# Mutational analysis of an antibody Fv against a SnoaL-like protein

The target was a bacterial SnoaL-like domain-containing protein.

Target sequence: MSKLIIQKFITAANSYDTQTVLDLFATDAVIDDVSVGENFEGLAGIKKYITTFFFGYHTKTELLSLEHTETGKILAKVDFTGDFGHETGGLEFRFNEAGLITIINAFLD

Starting Fv, numbered sequentially along each chain: VH: QVQLVQSGAEVKKPGSSVKVSCKASGYAARGATISWVRQAPGQGLEYLGIIEPYKGKTNYNEKFKGRVTITADKSTSTAYMELSSLRSEDTAVYYCARSYPLEDFFSYSFFVWGQGTMVTVSS VL: DVVMTQSPLSLPVTLGQPASISCRSSQSLVDSDGETLLYWFQQRPGQSPRRLIYKVSNRASGVPDRFSGSGSGTDFTLKISRVEAEDVGVYYCMQGIGVQATFGQGTKLEIK

All structures and changes in binding were computed, and none was measured.

## CDR-H3 and CDR-L2 near target E38

Heavy S109N in CDR-H3, combined with light K55T in CDR-L2, was predicted to be neutral. The serine had only grazed target E38, whereas the asparagine lay against it and hydrogen-bonded to both E38 and the target V36 backbone. The light-chain mutation removed a salt bridge to E38, along with a like-charge approach to target K48. Gains and losses may have canceled, and the starting design remained the parent.

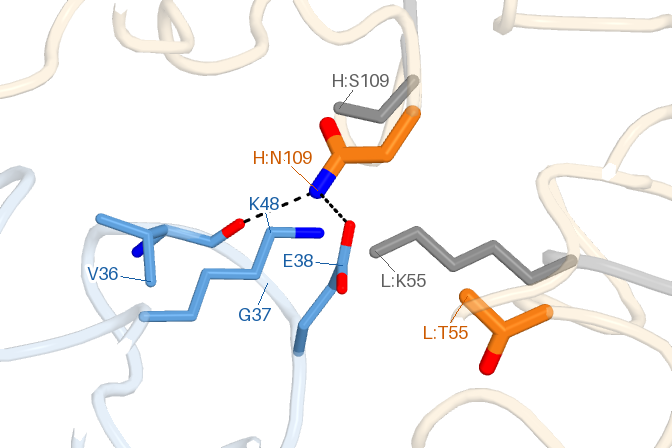
Heavy S109N and light K55T near target V36, E38 and K48, with old side chains in gray, new ones in orange and target residues in blue. Throughout, dashed lines are the polar contacts of just the one model drawn; the text follows the consensus of the predictions, so the two can differ.

## CDR-H2 and CDR-H1

Heavy K55Y in CDR-H2 was predicted to weaken binding and was discarded. The lysine had rested against target Y57 and donated a hydrogen bond to the target G56 backbone. The mutant could not be placed reliably, but a rigid ring may have been unable to reproduce both contacts.

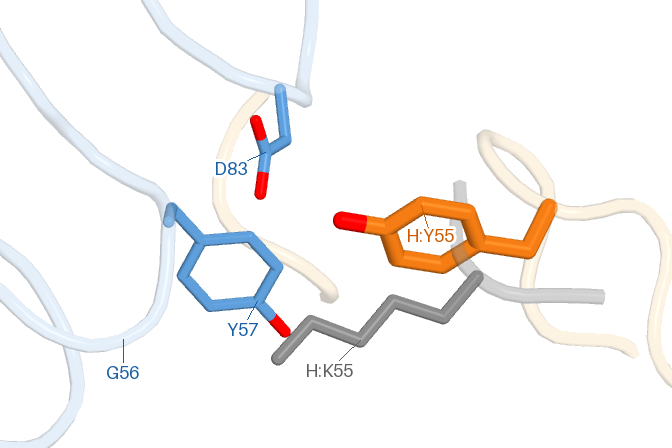
Heavy K55Y beside target G56, Y57 and D83.

Computed binding went down with the adjacent mutation heavy Y54D, which was also dropped. The tyrosine had leaned on target F84, and no dependable model of the mutant complex emerged. A carboxylate was plausibly a poor neighbor for nonpolar F84 and acidic target D83.

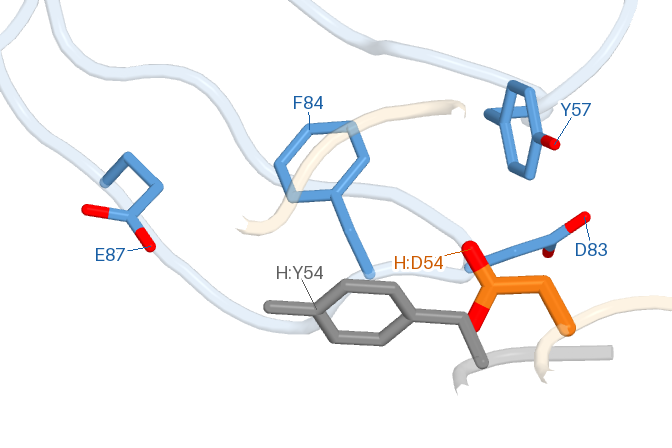
Heavy Y54D with target Y57, D83, F84 and E87.

Heavy Y27K in CDR-H1 left predicted binding essentially unchanged. The tyrosine had no consistent partner in this parent, while the lysine reached target D109. That contact, at the very end of the target chain, apparently added little, and the mutation was not kept.

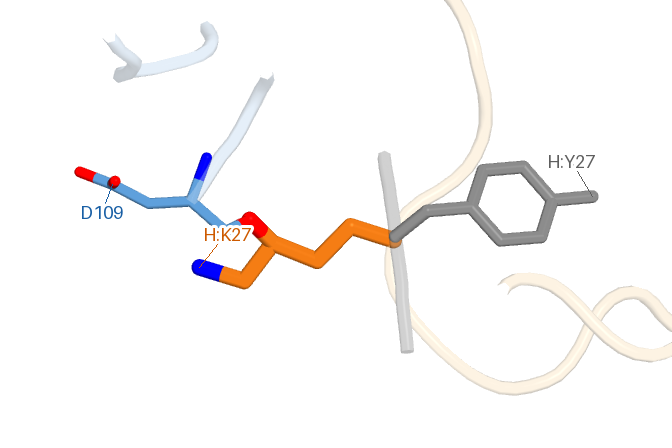
Heavy Y27K and target D109.

The CDR-H2 mutant heavy E52L was expected to be a much weaker binder and was rejected. The glutamate had hydrogen-bonded to target Y57, which a leucine side chain cannot do. Although the mutant's binding mode was uncertain, leaving the tyrosine hydroxyl without a partner could account for the loss.

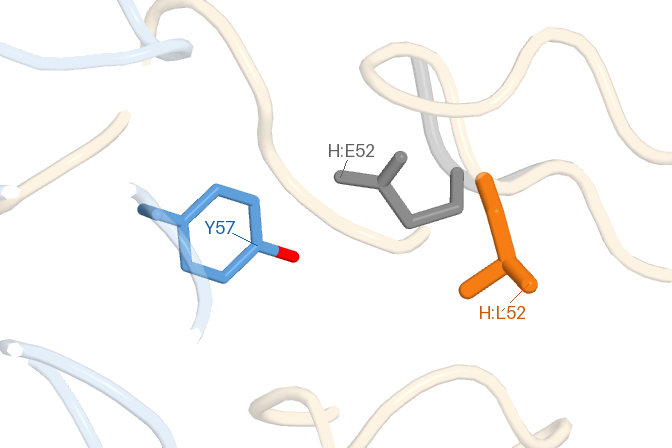
Heavy E52L near target Y57, with the mutant superimposed on the parent's pose.

## CDR-H3 and CDR-H1 near target F53 and L108

Heavy P101M in CDR-H3 was predicted to strengthen binding, and this mutant became the parent. The proline had sat against target Y57, whereas the methionine only brushed target T52, F53 and Y57. Elsewhere, heavy R30 settled against target F53 and Y57, and heavy L102 against target T52. Heavy Y100 lost contact with target F40, and light K55 was no longer close to the like charge of target K48. The benefit therefore seemed indirect, perhaps because removing the proline let the surrounding loops adjust.

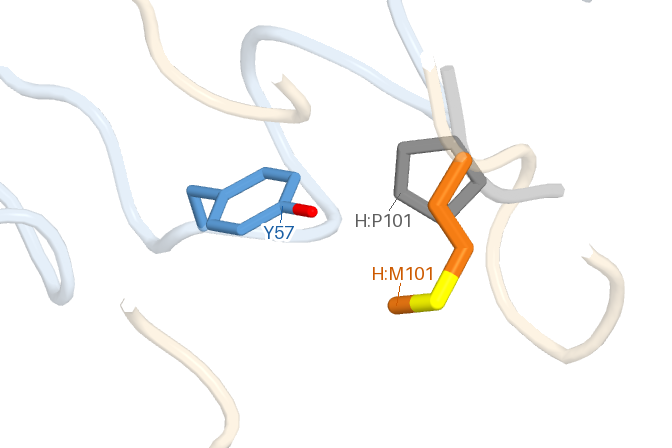
Heavy P101M beside target Y57.

Together, heavy G26Y in CDR-H1 and heavy Y100F in CDR-H3 were computed to be neutral and were not retained. Heavy position 26 stayed peripheral, exchanging a faint contact with target D109 for faint ones with target S35 and L108. Heavy F100 still lay against target V36, E38 and F53 but lacked the hydrogen bond to E38. Heavy L102 gained contact with target F53, while heavy R98 lost its hydrogen bond to the target S35 backbone. The heavy Y100 hydroxyl may have been dispensable, though the second mutation could have masked a cost.

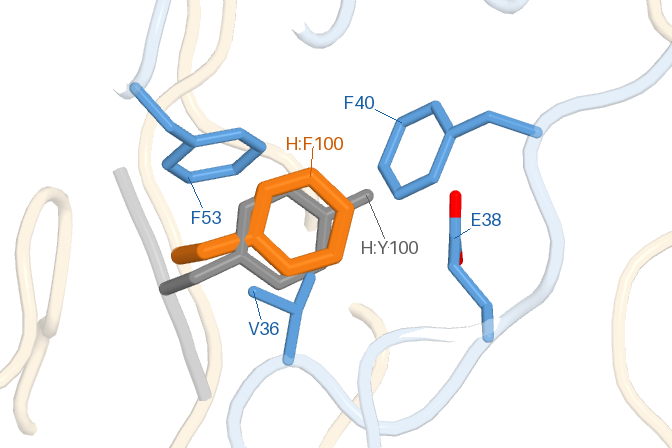
Heavy Y100F among target V36, E38, F40 and F53.

## CDR-H1, CDR-H2 and the target F84–E87 region

Heavy A28S in CDR-H1 made no appreciable difference to computed binding, so the parent stood. The alanine had scarcely reached target E87 and L108, whereas the serine hydrogen-bonded to the first and fitted against the second. Heavy R30 meanwhile lost a hydrogen bond to the target F53 backbone, possibly offsetting the gain.

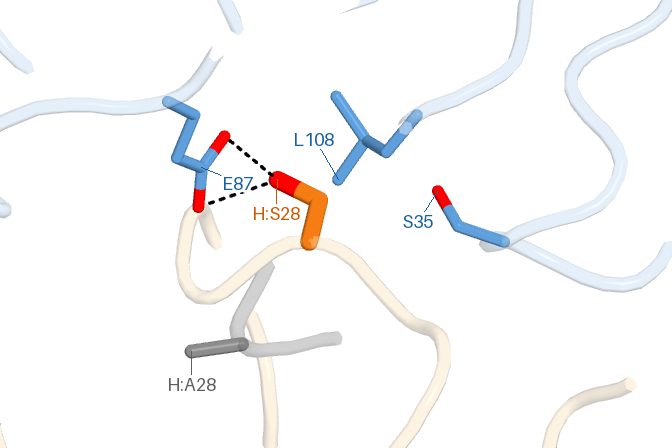
Heavy A28S with target S35, E87 and L108, with the parent superimposed on the mutant's pose.

Heavy Y54V in CDR-H2 was computed to be favorable and was carried forward. The valine kept the tyrosine's contact with target F84 and added target Y57 and D83. Given the predicted loss with aspartate, small size alone was evidently insufficient, and the site appeared to prefer a side chain that was both compact and nonpolar.

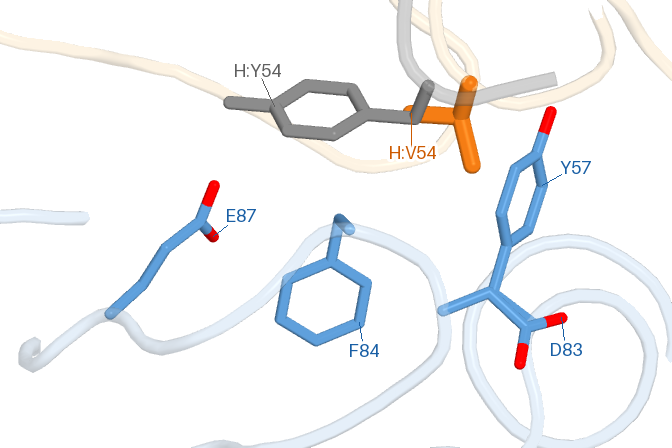
Heavy Y54V among target Y57, D83, F84 and E87.

On this new parent, heavy A28S paired with heavy F105R in CDR-H3 was predicted to be beneficial, and both were adopted. The serine again replaced the alanine's marginal contacts with a hydrogen bond to target E87 and a close fit against target L108, now adding a backbone hydrogen bond to target S35. Neither phenylalanine nor arginine at heavy position 105 engaged the target consistently, so contacts did not explain any contribution there. Because A28S had been tried alone only on an earlier parent, the gain could not be assigned to either mutation.

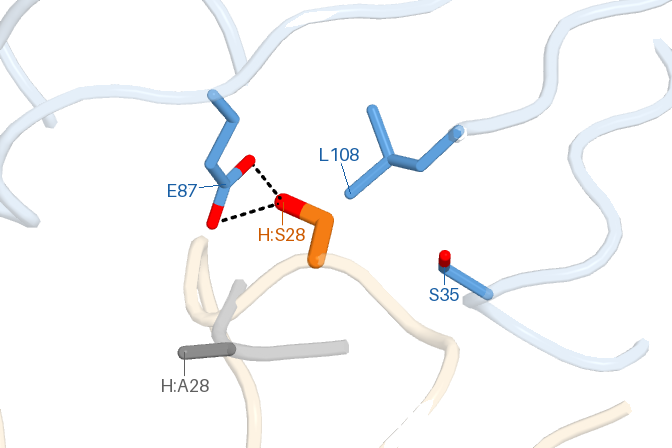
Heavy A28S near target S35, E87 and L108, with the parent overlaid on the double mutant's pose.

## CDR-H3 at the target S35–G37 loop

Heavy F111D was predicted to be deleterious and was set aside. The phenylalanine had covered target S35, V36 and G37, but the aspartate made only glancing contact with V36 and G37. A short, charged group probably could not replace the broad nonpolar surface of the ring.

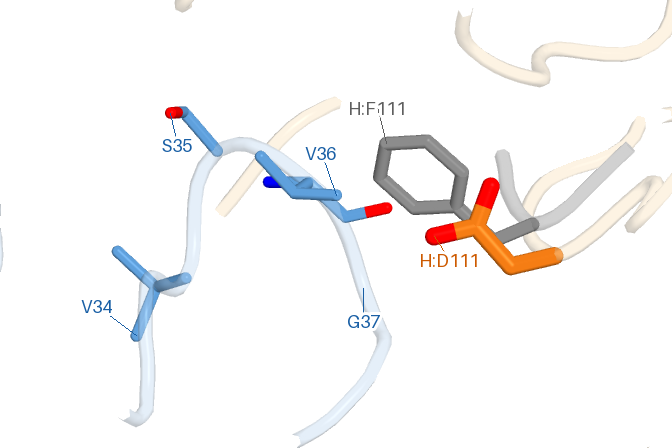
Heavy F111D at target V34, S35, V36 and G37.

The heavy F111L mutant was also expected to be a weaker binder than the parent, and the phenylalanine was kept. Of the ring's partners, leucine retained only target V36. Heavy Y27 lost its contact with target S35, and heavy S28 its backbone hydrogen bond to that residue, although heavy E103 gained a hydrogen bond to target T51. Hydrophobicity alone thus seemed inadequate, suggesting that the size and flatness of the ring mattered.

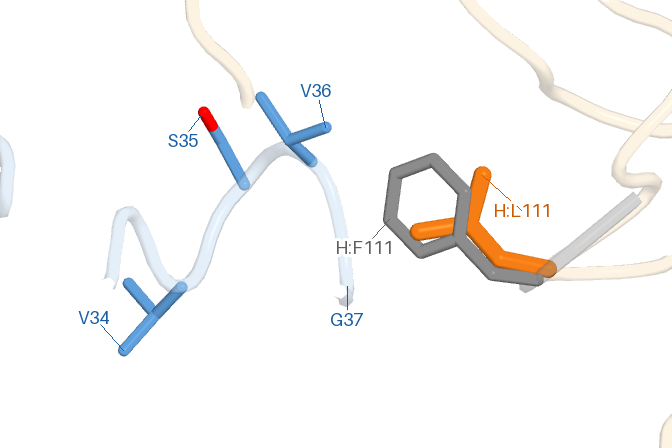
Heavy F111L at target V34, S35, V36 and G37.

## CDR-H3 and CDR-H1 along target K48–Y57

Computed binding held steady with heavy E103Y in CDR-H3, which was not adopted. A backbone hydrogen bond to target T52 gave way to tyrosine contacts with target K48 and T51, and heavy Y27 lost touch with target S35. The exchange appeared roughly even.

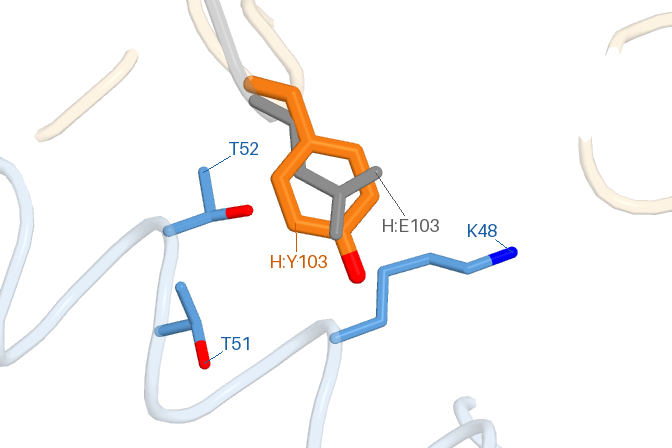
Heavy E103Y beside target K48, T51 and T52.

Heavy R30K in CDR-H1 was predicted to be neutral, and the arginine stayed. It had lain among target F53, Y57, F80 and F84, whereas lysine kept only F53 and F84 and formed a salt bridge with target E87. Heavy R98 also lost its hydrogen bond to the target S35 backbone. The new charge pair may have compensated for these losses.

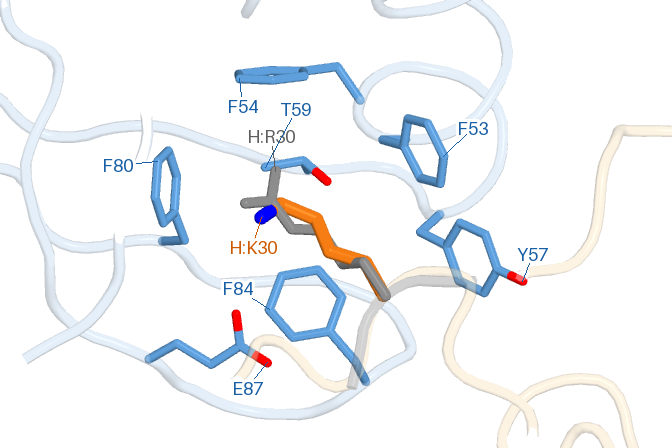
Heavy R30K among target F53, Y57, F80, F84 and E87.

## The resulting interface

The best design carried heavy A28S, Y54V, P101M and F105R, with the light chain unchanged. It was expected to be a much stronger binder than the starting Fv, and its interface was modeled with moderate confidence.

Final Fv: VH: QVQLVQSGAEVKKPGSSVKVSCKASGYSARGATISWVRQAPGQGLEYLGIIEPVKGKTNYNEKFKGRVTITADKSTSTAYMELSSLRSEDTAVYYCARSYMLEDRFSYSFFVWGQGTMVTVSS VL: DVVMTQSPLSLPVTLGQPASISCRSSQSLVDSDGETLLYWFQQRPGQSPRRLIYKVSNRASGVPDRFSGSGSGTDFTLKISRVEAEDVGVYYCMQGIGVQATFGQGTKLEIK

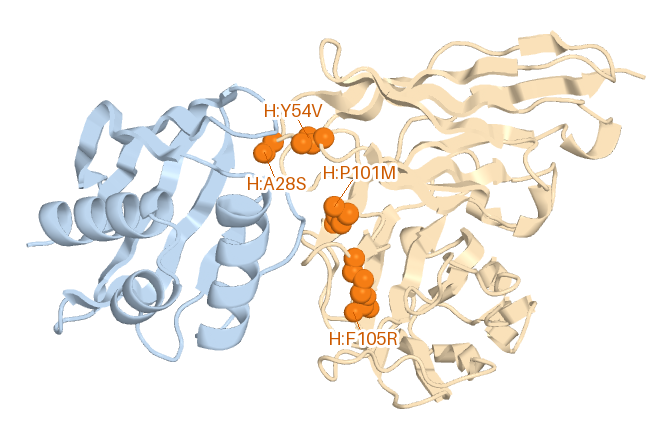
The final complex, with the target in pale blue, the binder in pale orange and the mutated side chains as orange spheres.

Around target Y57 and F84, the predictions favored a hydrogen-bond acceptor at heavy E52, a compact nonpolar residue at heavy V54 and a long, flexible donor at heavy K55. The target's aromatic cluster accepted either arginine or lysine at heavy position 30. The target S35–E38 loop was covered by rings at heavy F111 and Y100, with phenylalanine apparently tolerated at the latter. Methionine was favored over proline at heavy position 101, while heavy S28 and R105 showed a predicted benefit only when introduced together. Light D33 and K55 supplied modeled salt bridges to target K48 and E38, respectively, though neither was tested alone.

The predictions argued most strongly against leucine at heavy position 52, and also against aspartate at heavy 54, tyrosine at heavy 55, and either aspartate or leucine at heavy 111. New contacts at the periphery, or those gained at the expense of existing ones, generally left computed binding where it was.